The target is a RidA family protein from Xanthomonadales: MSRHLFLVAALAAMSGCASTALQPERTCFHSMEQLEQDIGFCQAVRSGNTLHVSGVSAGGTMDSAVRSVYARLDEILEANGLSSANVVRETVFATDLDAFIENKSIRREFYGTSLPAASWVQVQRLYLPSYVVEVELTAEYAK

The starting binder is a nanobody, numbered sequentially along its chain: DVQLVESGGGLVQPGGSLRLSCAASESLSRPYSIAWYRQGPGEQRELVAVITSRGRISYADSVKGRFTISRDNAKNMVYLLMSNLRPEDTAVYYCNRVDYEPWGQGTQVTVSS

A model of the two together, with the target as the first chain:
């Protein structure tokens, strides 16, 4: 009158490597959160001691666009506790590079005496056809 | 969400001066980068002056030496002092955070004899 069903099938496969590959601590900063989430980017990403600033774009005349971009970059850097003095790398994308070069004094006002590594290149097209310039930065926090 | 209201436009003779005011609708914990733009009849809106959150100032070449932007963070005000005005300065002037929507009503400046 006793039916003991002995069922033992516990094979724990211990081959589950939780990949503990260290990923950098990262923080996403948004200027316009809903738009940036919909497109799939952060206006800036802090990774360890480095801030990676997404390209800021503007349209209109090159003069107006360059002034607008560097004013926005100032705002983004300040919101992250930094200034242009923390910038170590700059890349400029312009649809008319000669026009950008004619406006380089605006850029110099932004950096003052704290000069970054820099590349300036001409491109055929930016995200919107009306955009004429885009600038991305990499900045470092003081240790 | 901050709102910005322009005022101080009017009719002025060539060579005259005018001061535009930009009032924030509420107090801010830190300043934003604020710009004055203008749009003449049938023209694109253009940035004429900007003051960044840290107080760095920049002007369009067309107004450099004639216009002065300033801010008073304690009063949540940004100003545009326009001197030596020319007929081509005739436009609706807008104050806004750099590259933000929506735009206010603006304030009309007319330079005519």
């Amino acid at each position: 009158m006793s039916r003991h069903l002995f069922l033992v099938a516990a094979l724990a496969a211990m081959s589950g490597c939780a990949s503990t590959a260290l990923q950098p601590e990262r923080t996403c900063f948004h200027s316009m959160e809903q738009l940036e989430q919909d497109i799939g980017f952060c206006q800036a990403v802090r990774s360890g001691n480095t801030l990676h600033v997404s390209g800021v774009s503007a349209g209109g005349t090159m003069d107006s666009a360059v002034r607008s971009v560097y004013a926005r970059l100032d705002e983004i850097l300040e919101a992250n506790g930094l200034s242009s003095a923390n910038v170590v790398r700059e890349t400029v994308f312009a649809t008319d590079l000669d026009a950008f070069i004619e406006n380089k004094s605006i850029r110099r006002e932004f950096y003052g005496t704290s000069l970054p590594a820099a590349s300036w290149v001409q491109v055929q097209r930016l995200y919107l056809p009306s955009y004429v310039v885009e600038v991305e930065l990499t900045a470092e926090y003081a240790k | 969400d901050v709102q910005l209201v322009e005022s101080g436009g009017g009719l002025v003779q060539p060579g005259g001066s005018l001061r535009l005011s930009c009032a924030a609708s509420e107090s801010l914990s830190r300043p934003y980068s604020i710009a004055w733009y203008r749009q003449g009849p049938g023209e694109q809106r253009e940035l004429v002056a900007v003051i960044t959150s840290r107080g760095r100032i920049s002007y369009a070449d067309s107004v450099k030496g004639r216009f002065t932007i300033s801010r008073d963070n304690a009063k949540n005000m940004v100003y545009l002092l326009m001197s030596n005005l020319r007929p081509e300065d005739t436009a609706v002037y807008y104050c806004n955070r750099v590259d933000y929507e929506p735009w206010g009503q603006g304030t009309q400046v007319t330079v005519s004899s």

All structures here are computer models, and the effects on binding are predicted from them rather than measured.

## Lysine at 53

In CDR2, the binder's Ser53 hydrogen-bonds to target Glu78. Would lysine in place of Ser53 be considered an affinity-maturing change?

No, it is predicted to erode affinity severely, and the starting design remains the parent sequence. No reliable binding arrangement emerges. Lysine complements glutamate in charge, but may be too long to replace serine's short-range bond.

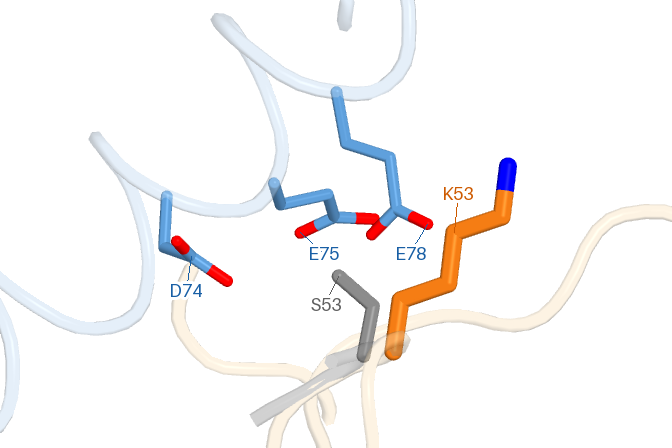
Lysine in place of Ser53, with the old side chain gray, the new one orange, and target Asp74, Glu75 and Glu78 blue. Each close-up shows one of several predicted models, with close polar atoms joined by dashes; the description keeps to bonds found in a majority of the models.

## Positions 30, 31 and 53

The binder's Arg30 has no steady partner, Pro31 grazes target Glu78, and Ser53 bonds to that same glutamate. Could you say whether the binder attaches better with lysine in place of Arg30, asparagine in place of Pro31 and tyrosine in place of Ser53?

No, it is predicted to attach far less well, and the mutant is dropped. Its placement on the target is uncertain. A large residue at 53 is again a suspect, though the other substitutions may contribute.

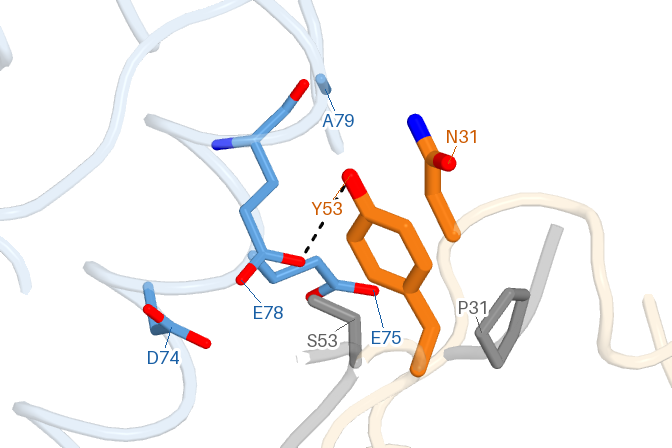
Tyrosine in place of Ser53 and asparagine in place of Pro31, with target Glu78 and Ala79.

## Isoleucine at 99

In CDR3, the binder's Asp99 hydrogen-bonds to target Ser68 and rests against Arg72. How is binding affected by isoleucine in place of Asp99?

Positively, by a large predicted margin, and this mutant becomes the parent sequence. Ile99 nestles against target Ser68, Val69 and Arg72. The site probably prefers a nonpolar group, which can cover valine and the carbon stem of arginine without burying a charge.

Elsewhere in the binder, Tyr37 gains a hydrogen bond to target Ser68, Glu46 gains one to the backbone of target Thr61, and Tyr32 meets target Glu75. Val98 loses touch with target Ser68.

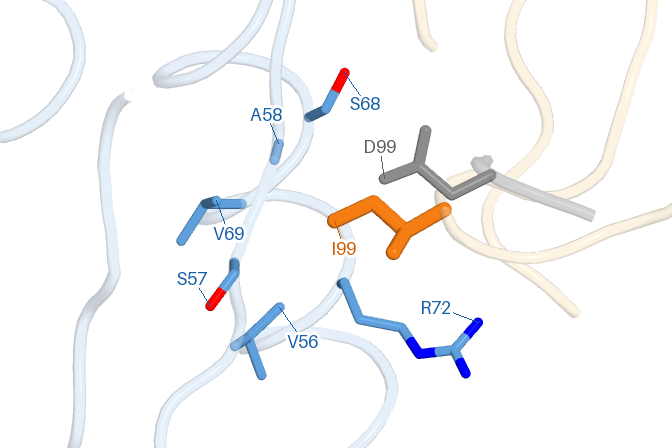
Isoleucine in place of Asp99, with target Ser68, Val69 and Arg72.

## Leucine at 33

In CDR1, the binder's Ser33 touches target Ala71 and hydrogen-bonds to its backbone, while its own backbone bonds to target Glu75. True or false: the mutant with leucine in place of Ser33 would outperform the parent sequence in binding?

False, it is predicted to underperform badly and is discarded. The model finds no dependable complex. Leucine's branched side chain cannot hydrogen-bond, which may suit this polar spot poorly.

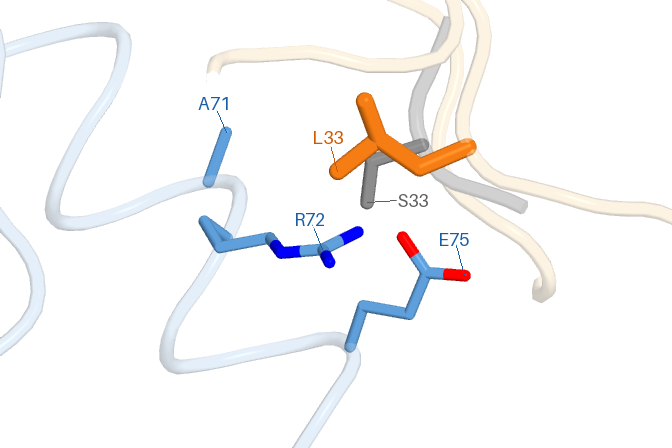
Leucine in place of Ser33, with target Ala71, Arg72 and Glu75.

## Proline at 98

The binder's Val98 lies against target Ala71 and Arg72, and its backbone hydrogen-bonds to that arginine. Would proline in place of Val98 count as affinity maturation?

Yes, it matures predicted affinity and is carried forward. Pro98 touches target Ser68, Ala71 and Arg72, without the backbone bond. Its ring may hold CDR3 in a shape that fits the target helix.

The binder's Pro31 now reaches target Ala79, Thr52 shifts from target Ala71 to Asp74, and Arg54 moves its salt bridge from target Asp74 to Glu78. Tyr32 eases away from target Glu75.

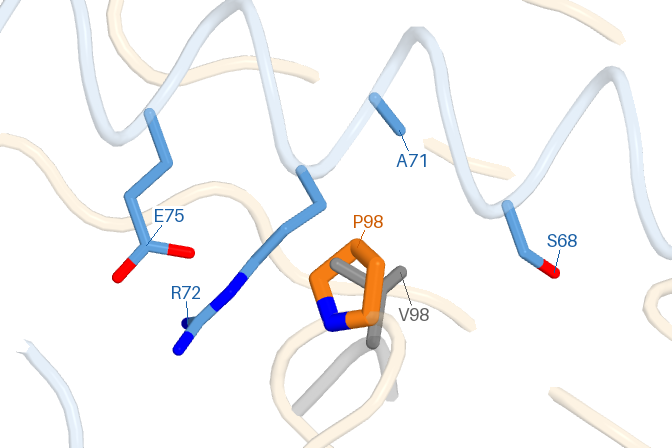
Proline in place of Val98, with target Ser68, Ala71 and Arg72.

## Histidine at 58

The binder's Ser58, in CDR2, hydrogen-bonds to target Arg67 and Glu109. Could you say whether the binder attaches better with histidine in place of Ser58?

No, it is expected to attach less well, so serine stays. His58 bonds to and leans on target Glu109 but gives up Arg67, and the binder's Ser33, Thr52 and Pro98 each lose a contact. The larger ring may nudge the binder out of position.

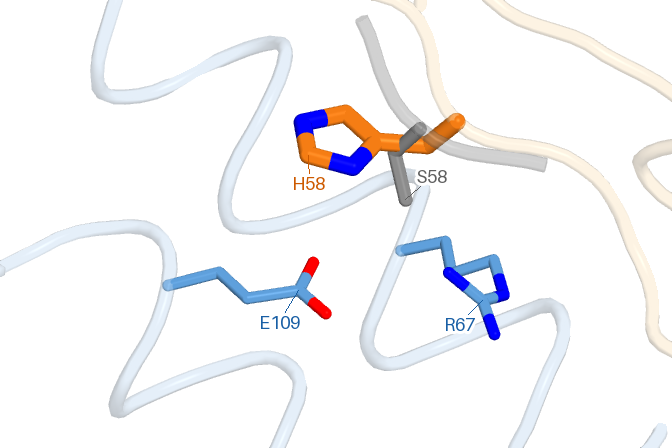
Histidine in place of Ser58, with target Arg67 and Glu109.

## Positions 32, 56 and 99

The binder's Tyr32 skims target Glu75, Arg56 forms a salt bridge with target Asp74 and touches Phe110, and Ile99 contacts target Ala58, Ser68, Val69 and Arg72. How is binding affected by lysine in place of Tyr32, methionine in place of Arg56 and valine in place of Ile99?

It isn't, really, according to the prediction, and the parent sequence stands. Lys32 and Met56 only brush the target, while Val99 sits against target Val56, Ser68 and Arg72. The binder's Pro31 loses contacts and Ser33 a hydrogen bond, but Arg54 takes over the bridge to target Asp74, perhaps compensating.

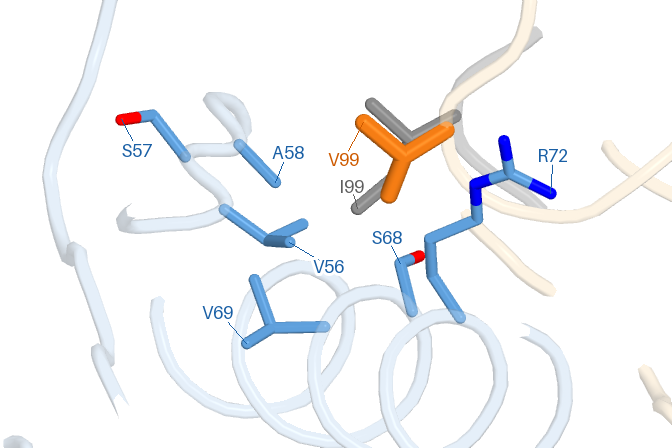
Valine in place of Ile99, with target Val56, Ser68, Val69 and Arg72.

## Tyrosine at 98

The binder's Pro98 fits against target Ser68, Ala71 and Arg72. True or false: the mutant with tyrosine in place of Pro98 would outperform the parent sequence?

False, its computed binding is far worse, and proline stays. No trustworthy arrangement is found. A space that accepts valine and proline is probably too tight for tyrosine.

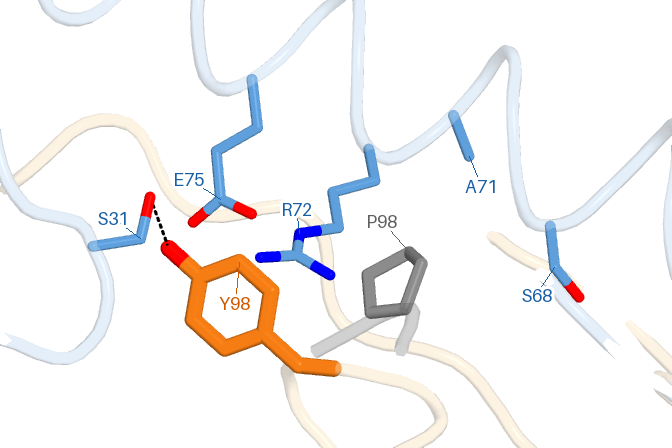
Tyrosine in place of Pro98, with target Ser68, Ala71 and Arg72.

## Positions 33, 54 and 56

The binder's Ser33 bonds to the backbone of target Ala71. Arg54 pairs with target Glu78 and bonds to the Leu82 backbone, while Arg56 pairs with target Asp74 and touches Phe110. Would histidine in place of Ser33, leucine in place of Arg54 and histidine in place of Arg56 mature affinity?

No, together they sharply erode predicted affinity and are dropped. The mutant cannot be placed with confidence. Removing two arginines facing an acidic patch is a plausible cause, but no substitution is isolated.

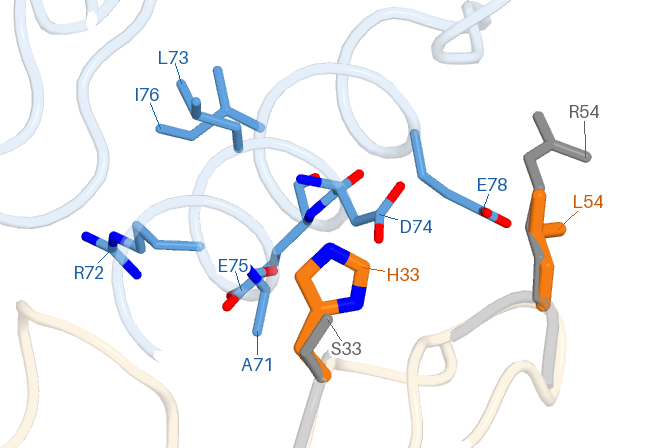
Histidine in place of Ser33 and leucine in place of Arg54, laid onto the parent's pose, with target Ala71, Asp74 and Glu78.

## Positions 50, 52 and 54

In CDR2, Val50 touches target Ala71, Thr52 touches target Asp74, and Arg54 engages target Glu78 and Leu82. Could you tell whether the binder attaches better with phenylalanine in place of Val50, isoleucine in place of Thr52 and asparagine in place of Arg54?

No, modelled attachment is much poorer, and the parent sequence is retained. Without a reliable complex, crowding near target Ala71 and the loss of a positive charge are only possible explanations.

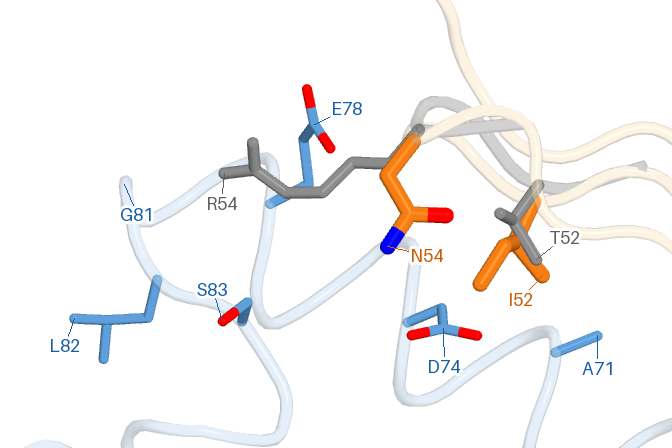
Asparagine in place of Arg54 and isoleucine in place of Thr52, laid onto the parent's pose, with target Asp74, Glu78 and Leu82.

## Lysine at 56

The binder's Arg56 makes a salt bridge with target Asp74 and rests on Phe110. How is binding affected by lysine in place of Arg56?

Hardly at all in the prediction, so arginine stays. Lys56 loses the bridge and only grazes target Phe110, and the binder's Pro31 and Ser33 lose contacts. As in the mutant carrying Met56, Arg54 picks up target Asp74, suggesting that one arginine can cover for the other.

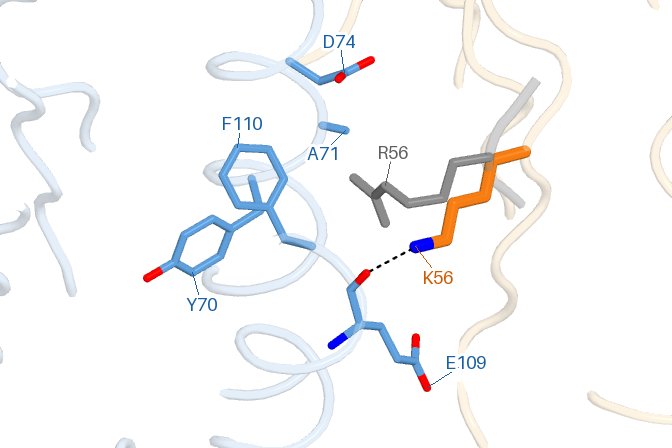
Lysine in place of Arg56, with target Asp74, Glu109 and Phe110.

## Positions 30, 33 and 101

The binder's Arg30 lacks a stable contact, Ser33 bonds to the backbone of target Ala71, and Glu101, in CDR3, scarcely reaches target Met32. True or false: the mutant with serine in place of Arg30, histidine in place of Ser33 and leucine in place of Glu101 would outperform the parent sequence?

True, it is predicted to bind better, and all three are kept. Ser30 hydrogen-bonds to target Glu78. His33 lies against target Asp74 and Glu75, bonding to the first and, through its backbone, to the second. Leu101 makes a nonpolar contact with target Met32.

The binder's Gln44 and Tyr100 gain contacts, while Thr52, Arg54 and Pro98 each lose one. The new side chains all appear suited to their partners, but none can be credited alone.

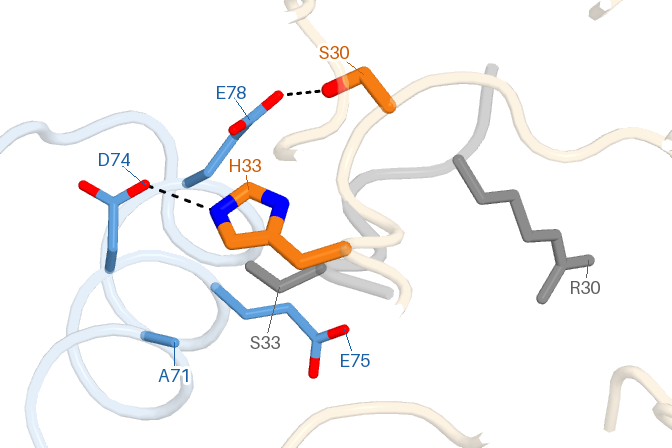
Histidine in place of Ser33 and serine in place of Arg30, with target Asp74, Glu75 and Glu78.

## Positions 32, 97 and 99

The binder's Tyr32 brushes target Glu75, Arg97 forms a salt bridge with it, and Ile99 covers target Ser68, Val69 and Arg72. Would asparagine in place of Tyr32, proline in place of Arg97 and aspartate in place of Ile99 be affinity-maturing?

No, they greatly erode computed affinity and are set aside. No convincing complex emerges. Losing the salt bridge and restoring the less favorable aspartate at 99 probably both contribute.

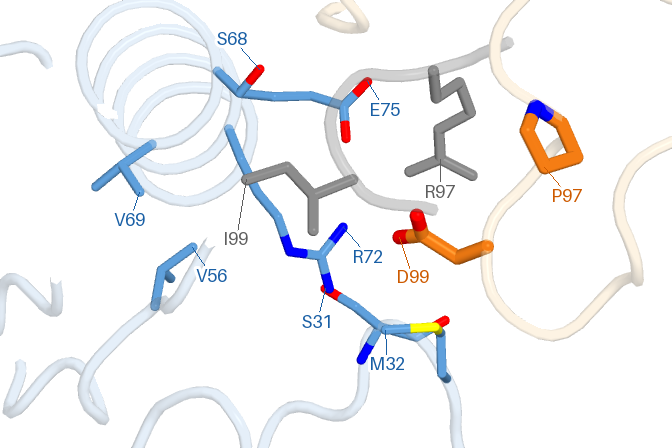
Aspartate in place of Ile99 and proline in place of Arg97, laid onto the parent's pose, with target Val69, Arg72 and Glu75.

## Serine at 97

The binder's Arg97, in CDR3, pairs with target Glu75. Could you say whether the binder attaches better with serine in place of Arg97?

No, it is predicted to attach far less well, so arginine remains. The model settles on no clear arrangement. Serine is short and neutral, so the missing salt bridge is the likely cause.

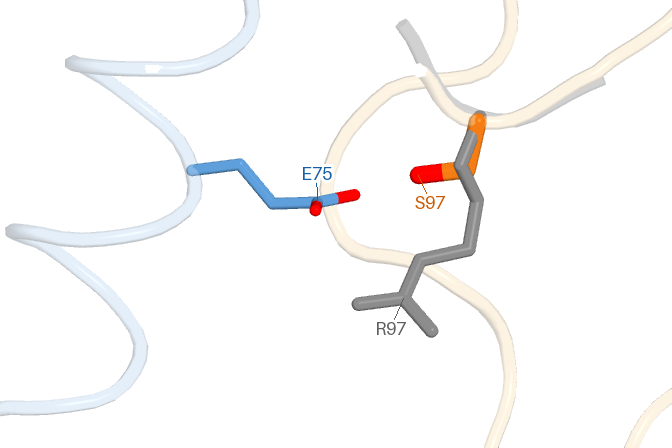
Serine in place of Arg97, laid onto the parent's pose, with target Glu75.

## Leucine at 97

How is binding affected by leucine in place of Arg97, the binder's salt-bridge partner for target Glu75?

Negatively, with a large predicted loss, and the mutant is discarded. Its placement is again uncertain. Nonpolar bulk does not stand in for arginine either, suggesting that charge and reach matter here.

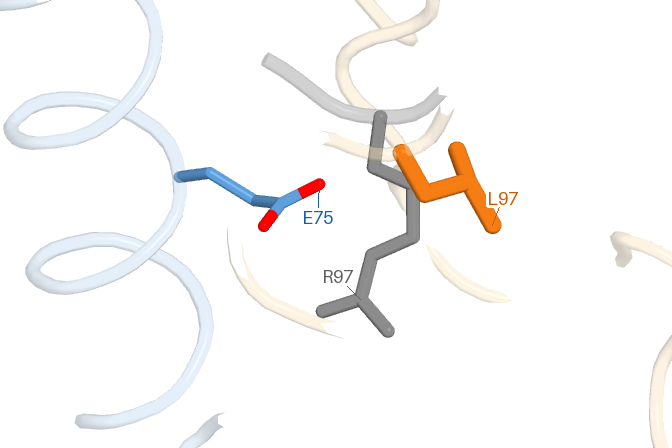
Leucine in place of Arg97, laid onto the parent's pose, with target Glu75.

## What does this target want?

The best design, predicted to bind far better than the start, carries Ser30, His33, Pro98, Ile99 and Leu101: DVQLVESGGGLVQPGGSLRLSCAASESLSSPYHIAWYRQGPGEQRELVAVITSRGRISYADSVKGRFTISRDNAKNMVYLLMSNLRPEDTAVYYCNRPIYLPWGQGTQVTVSS

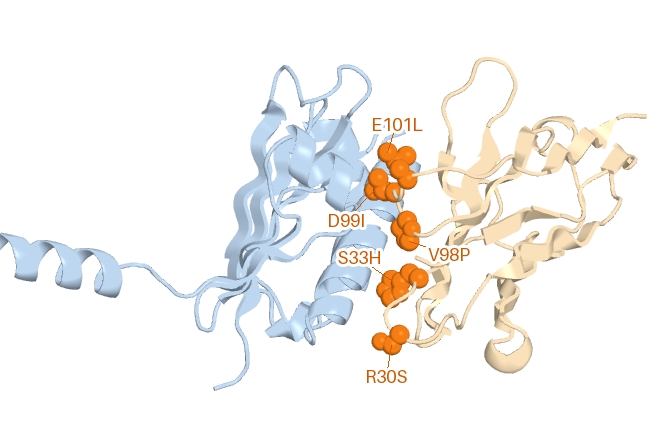
The final complex, with the target pale blue, the binder pale orange and side chains that differ from the start as orange spheres.

The predictions favor a binder that follows the target helix from Asp63 to Ala79. In CDR3, they favor arginine at 97 for target Glu75, compact proline at 98 against target Ala71 and Arg72, and a branched nonpolar residue at 99 near target Ser68 and Val69. Leucine at 101 and hydrogen-bonding residues at 30 and 33 are supported as a group. The framework's Tyr37, Gln44, Glu46 and Leu47 add contacts between target Gly60 and Ser68, though their preferences are untested.

In CDR2, the models favor small serines at 53 and 58, and apparently at least one arginine at 54 or 56 facing the target's acidic patch. They disfavor removing Arg97, as well as placing aspartate at 99, tyrosine at 98, leucine at 33, lysine at 53 or histidine at 58.